Shaping a nanobody against an ECF sigma factor

The target is the RNA polymerase sigma-24 subunit (ECF subfamily) from Sphingobacteriaceae: MHTQMSDAELIELLRQDDQAAMREIFERYWKKLFSVALNRLAVPEQAEECVLDVLISVWERRNNLSLKHTLATYLAVAVKYRAIRILAKEYQKGLQNTVELKAYELYGYDVSSVDEYILEKELMETLETAVKQLPEKCRLIYRMSSEQGMSYKEIAKKLNLSEKTVQAHLTKATKTLRSDLGKQYPTFLISVVITSLHHLS

The starting binder is a 118-residue nanobody: QVKLEESGGGLVQAGGSLRLSCAASGRTRGFAEMGWFRQTPGKERELVAAIGWFNGKTHYADSVKGRFTISRDNAKSTVYLQMNSLKPEDTAVYYCAAETVISGRYYWGPGTQVTVSS

Predicted complex (target, then binder):
Amino acid sequence: MHTQMSDAELIELLRQDDQAAMREIFERYWKKLFSVALNRLAVPEQAEECVLDVLISVWERRNNLSLKHTLATYLAVAVKYRAIRILAKEYQKGLQNTVELKAYELYGYDVSSVDEYILEKELMETLETAVKQLPEKCRLIYRMSSEQGMSYKEIAKKLNLSEKTVQAHLTKATKTLRSDLGKQYPTFLISVVITSLHHLS
Amino acid sequence: QVKLEESGGGLVQAGGSLRLSCAASGRTRGFAEMGWFRQTPGKERELVAAIGWFNGKTHYADSVKGRFTISRDNAKSTVYLQMNSLKPEDTAVYYCAAETVISGRYYWGPGTQVTVSS
């Protein structure tokens, strides 16, 4: 029964505390989301926890969940940001160790760790500001690819463009975003933030 | 890997009470359901009680309704079975089980003996 329901119908059932709807969402999305997470994190346990956090949060927020796009898009974006959070935590641990040694050698001061929540929020706000500054067509195509999870083929069809043209705009957008964020954040963190999720649809 | 460990079994007089606990360790966040089964020699395992991991919804075998209560502590990945008004018919090995959402497989504990004397 639940296997034939739309994602929208499943979300409504979640609001009625229907646990079978949650199981169906897991079955639909687990493998795809785990692959996306593993490509970013490279550690299976971290990828598993990333996807679990995202899927469980759908249940936890079921009464307040307002989807502007498809569930698939929401989940893909959520996995991307959760992976950023995990990598930011690892970066802070590495940065703290390096800064402690460097600060001890050069300046003699202790650098307090940055709250992972604050770093994640600041990175997302910085990214959004940079995305808003993209040329209009680049920005549109970037949001369709990165935020809506659309493939090159789907974007090309919707905008009546060639796949080659779509790829060129994405390349320009990602180059611009890497340049804008590069002074503040390490390359691997930026790469996670701006990587396309075009395989989810 | 999920590992389940039961505790709280033992010998009790008819009319008495026992509280079973089952602690899960390992990859415990992906459960759909946890519960208790029991088995007497020569018979198949039968469901006693189950609880939905997300919605907390319980159900019970008819033979234990009103006497047994299942509860959970998701933070500790633990389920409990409060067994009241025990009867000699409740004598069995009690197994904790967890069903995962991802694989739909059941994981089983080693079991704990409950013996109810007349």

The site is mostly helical. It includes a hydrophobic patch (target M22, F26, W30, L52, I56 and W59), an acidic cluster (target E48, E49 and D53), and the polar target residues D17, Q19 and R23. At the start, the binder's CDR1 loop pairs R27 and R29 with the acidic cluster, CDR2 gathers around target Q19, and CDR3 reaches target R23, F26 and W30. Residues are numbered sequentially along each chain, not by an antibody scheme.

All structures here are predicted, and every binding outcome is computed from them rather than measured. Each candidate is built on the best design so far, called the template.

1. On this prediction, G30->F would make binding weaker. The binder's CDR1 glycine only grazes target L52, whereas phenylalanine lies against target W30, E48 and L52. Binder R29 also gains target L52, but binder F54 loses target I56, so fitting the ring may disturb its neighbours.

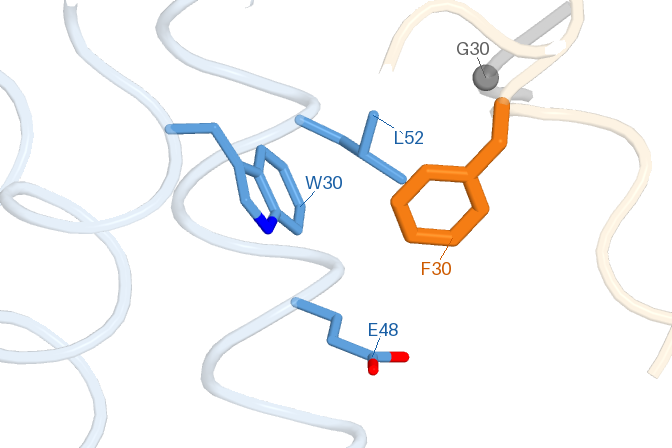
G30->F is shown with the old side chain in gray, the new one in orange, and target W30, E48 and L52 in blue. Only one of the repeated predictions is pictured each time, with dashes for its possible hydrogen bonds; the text goes by what most predictions agree on, which may be fewer bonds.

2. With N55->Q, the binder's predicted hold on the target loosens sharply. In CDR2, the asparagine hydrogen-bonds to the backbone of target D17 and rests against target Q19 and W59. Glutamine carries the same amide one carbon farther out, which may spoil that fit, though no reliable pose emerges to show how.

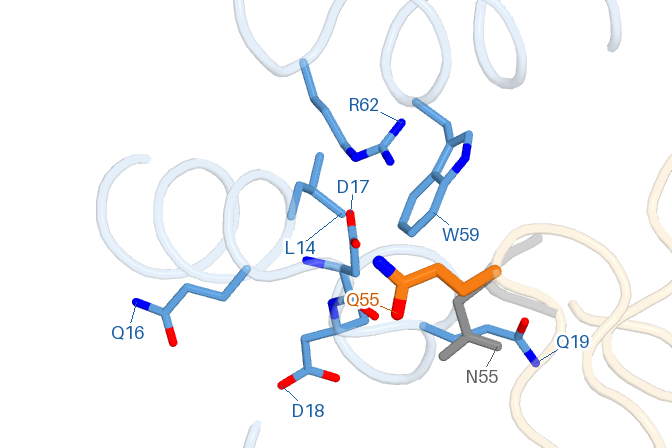
N55->Q is laid onto the template's pose, near target D17, Q19 and W59.

3. Here the binder carries F54->M, which is predicted to underperform the template in binding. Methionine preserves this CDR2 position's contacts with target Q19, M22 and W59, but not those with F26 and I56. Binder R29 also loses its salt bridge to target E49. A flexible chain probably fills this hydrophobic space less well than a ring.

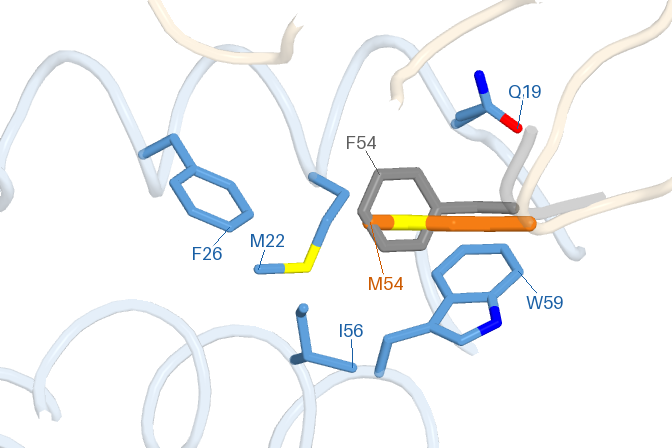
F54->M is shown among target Q19, M22, F26, I56 and W59.

4. T100->I would leave predicted binding about the same. The CDR3 threonine merely brushes target R23, and isoleucine finds no lasting partner, suggesting that this side chain contributes little. Binder I102 picks up target F26, but the substitution is not kept.

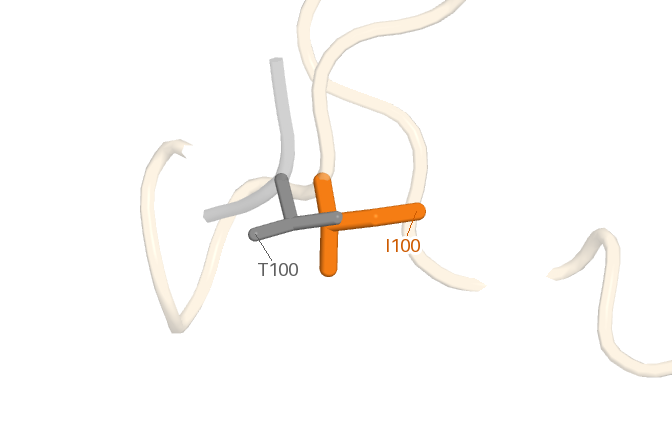
T100->I is shown with no target residue close enough to draw.

5. With V101->I, the modelled grip tightens. Valine in CDR3 already sits against target R23 and F26, and isoleucine extends to M22 as well, while binder I102 gains target F26. The extra carbon plausibly fills spare room on the hydrophobic patch. This candidate becomes the template.

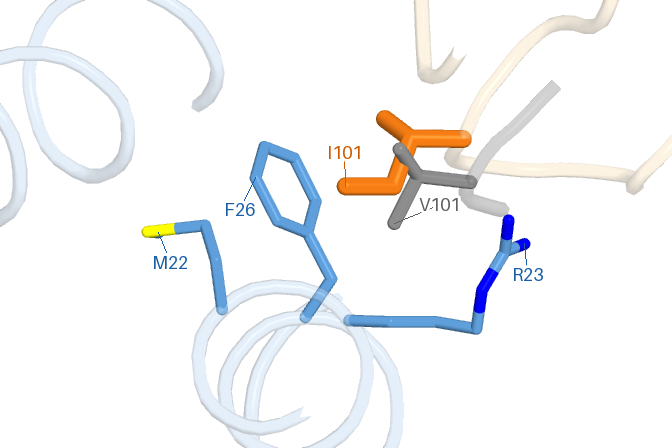
V101->I is shown beside target M22, R23 and F26.

6. This candidate carries G30->F, now alongside I101, and falls short of the template in predicted binding. The ring meets target W30 and L52, and the backbones of binder T100 and I101 gain hydrogen bonds to target R23. However, binder R27 leaves target E45, and binder R29 and F54 both leave target I56. Those losses may outweigh the gains.

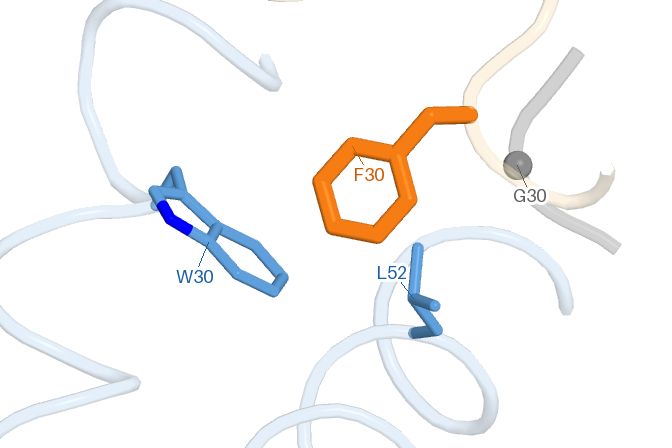
G30->F is shown beside target W30 and L52.

7. On this prediction, F54->V/I101->D would make binding much weaker. In the template, both binder residues lie against target M22 and its neighbours, while the candidate cannot be placed with confidence. Shrinking the ring and bringing a charge to a hydrophobic surface could each be costly, and their effects cannot be separated.

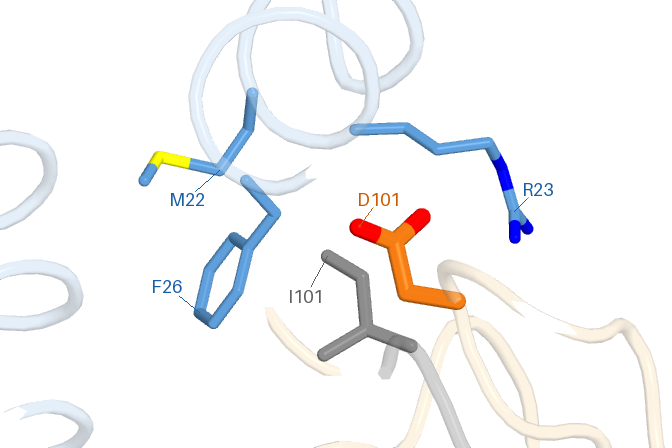
I101->D is laid onto the template's pose, near target M22, R23 and F26.

8. With N55->K, the computed hold loosens greatly. Asparagine fits among target D17, Q19 and W59, whereas lysine yields no dependable pose. A positive charge might seem suited to target D17, but the existing hydrogen bond goes to that residue's backbone, so geometry probably matters more than charge.

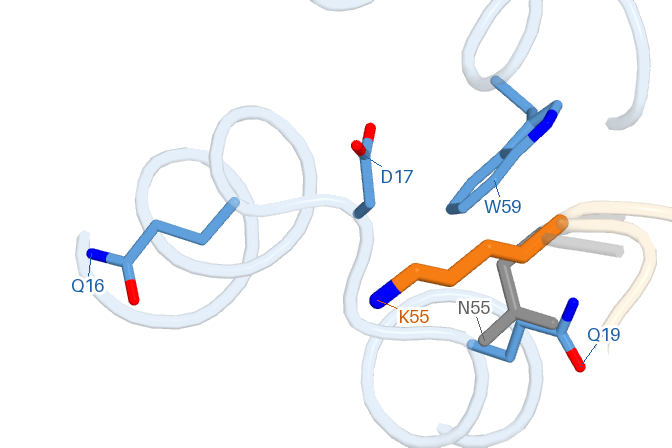
N55->K is shown with target Q16, D17, Q19 and W59.

9. The binder carrying R29->Q/N55->S is expected to bind far less well than the template. Its placement is uncertain. Glutamine lacks the charge for arginine's salt bridge to target D53, and serine may be too short to reach the backbone of target D17. Either change could be responsible.

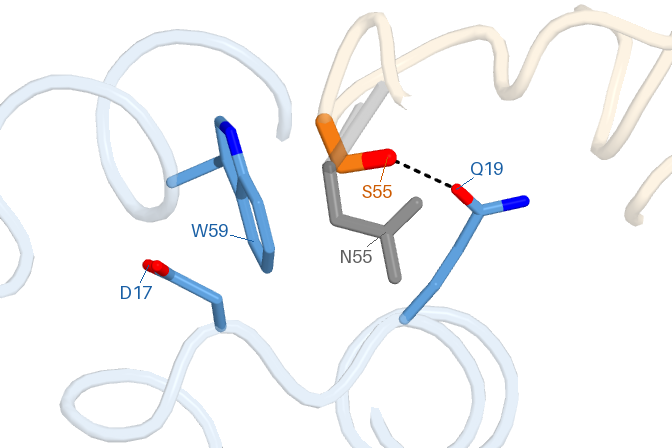
N55->S is shown with target D17, Q19 and W59.

10. As modelled, A32->F would make binding stronger. This CDR1 position keeps its backbone hydrogen bond to target Q19, and the ring now also lies against target Q19 and R23. Long polar side chains have carbon-rich stems, which probably give the ring a useful surface to cover. F32 joins the template.

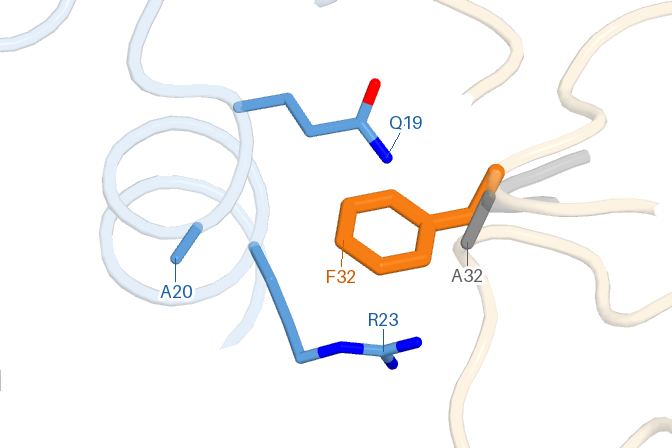
A32->F is shown beside target Q19, A20 and R23.

11. With G30->F/T100->L, the predicted hold tightens. Where glycine only skims the target, binder F30 settles against target W30, E48 and L52. Binder T100 has no stable contact, but L100 and its neighbour I101 form backbone hydrogen bonds to target R23. Elsewhere in the binder, R29 and F32 gain some packing while F54 and I102 lose some. Similar contacts appear with G30->F alone, so they do not explain the reversal. Leucine, the presence of F32, or both may matter. Both substitutions are carried forward.

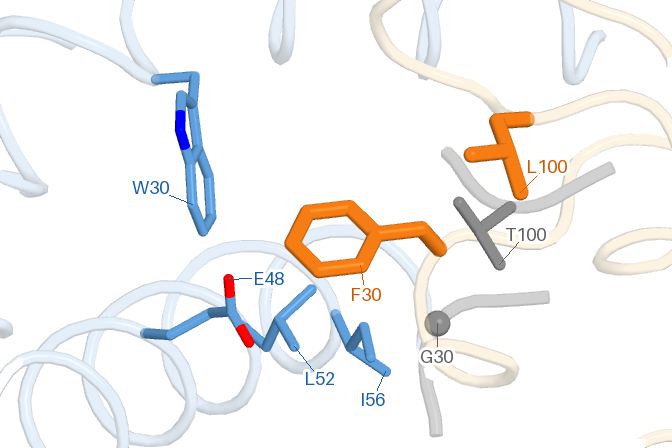
G30->F/T100->L is shown with target W30, E48, L52 and I56.

12. Here the binder carries G52->T/E99->D, which trails the template by a wide margin in predicted binding. Threonine in CDR2 presses on target Q19, which glycine hardly reaches, and aspartate in CDR3 keeps glutamate's salt bridge to target R23. Binder N55, however, loses its packing against target D17 and Q19. Crowding in CDR2 or strain from the shorter acid could be the cause.

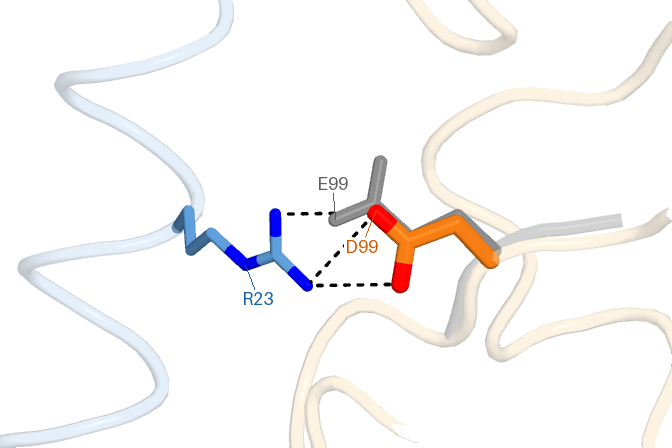
E99->D is shown beside target R23.

13. On this prediction, R29->K/F32->L would make binding much weaker. Lysine retains the salt bridges to target E49 and D53 and adds contact with I56. Leucine holds on to target Q19 but gives up A20 and R23, and binder N55 loses packing with target D17. The missing ring may be the problem, or lysine may imitate arginine less well than its contacts suggest.

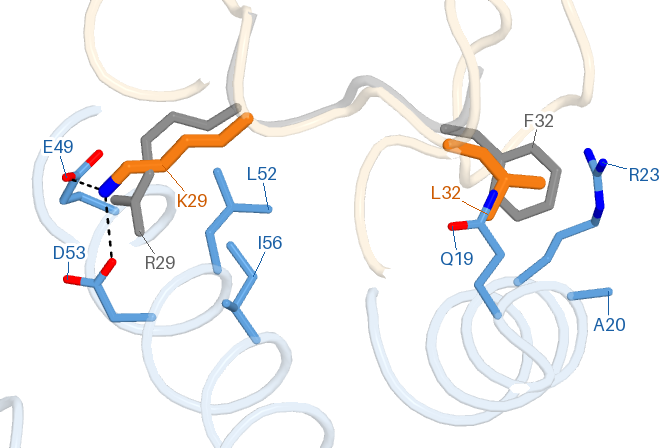
R29->K/F32->L is shown with target residues including Q19, R23, E49 and D53.

14. With I101->S, the modelled grip loosens dramatically. Isoleucine covers target M22, R23 and F26, while serine scarcely reaches target F26 and E27. Binder I102 also loses target F26, although binder F54 gains it. A small polar side chain seems unable to fill this hydrophobic spot.

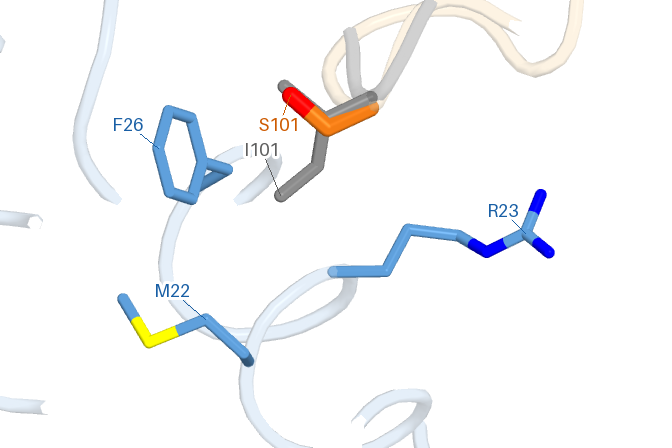
I101->S is shown beside target M22, R23 and F26.

15. This candidate carries R29->L and is predicted to bind far more weakly than the template. Arginine forms salt bridges to target E49 and D53 while leaning on L52, and leucine produces no trustworthy pose. It could offer packing but no charge, which suggests that pairing with the acidic cluster helps anchor the binder.

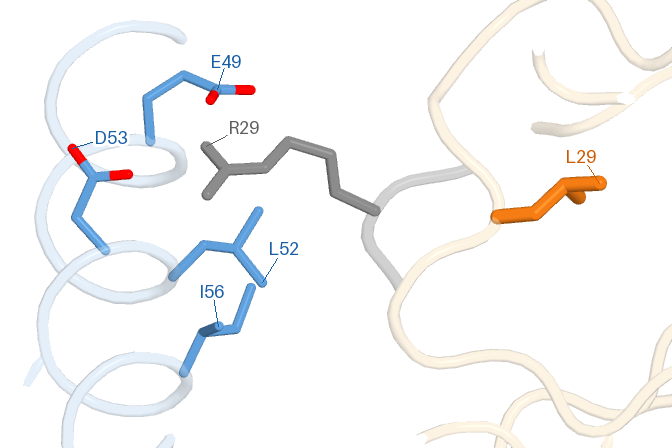
R29->L is laid onto the template's pose, near target E49, L52, D53 and I56.

The best design is candidate 11, which carries G30->F/A32->F/T100->L/V101->I. Its interface is modelled with confidence, and its predicted binding is far better than that of the starting nanobody.

Its sequence is: QVKLEESGGGLVQAGGSLRLSCAASGRTRFFFEMGWFRQTPGKERELVAAIGWFNGKTHYADSVKGRFTISRDNAKSTVYLQMNSLKPEDTAVYYCAAELIISGRYYWGPGTQVTVSS

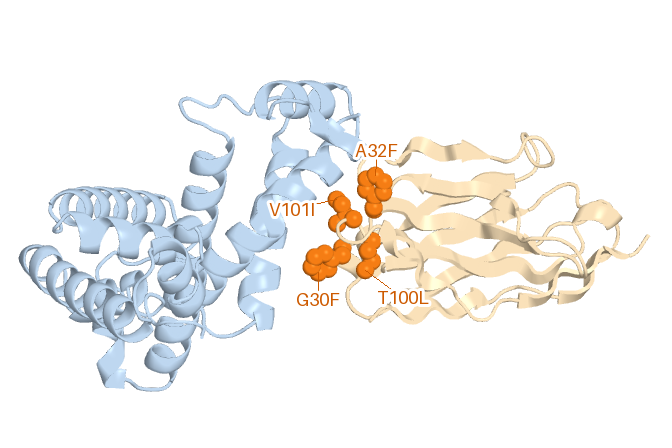
The whole final complex is shown with the target in pale blue, the binder in pale orange, and the side chains that differ from the start as orange spheres.

The predictions favor a binder that combines polar anchors with well-filled hydrophobic contacts. Binder R29 pairs with target E49 and D53, and binder N55 fits against the backbone of target D17, beside a network of binder backbone hydrogen bonds to target Q19. Binder R27 and E99 add salt bridges to target E48 and R23, though neither is tested alone. For packing, the favored binder side chains are aromatic rings at 32 and 54 and isoleucine at 101. Phenylalanine at 30 is favored only in the company of F32 and L100.

On the binder, the predictions argue against removing the charge at 29, replacing the asparagine at 55, giving up the ring at 54, or putting a small polar or acidic residue at 101. They also disfavor the pairs G52->T/E99->D and R29->K/F32->L, even though both keep their salt bridges.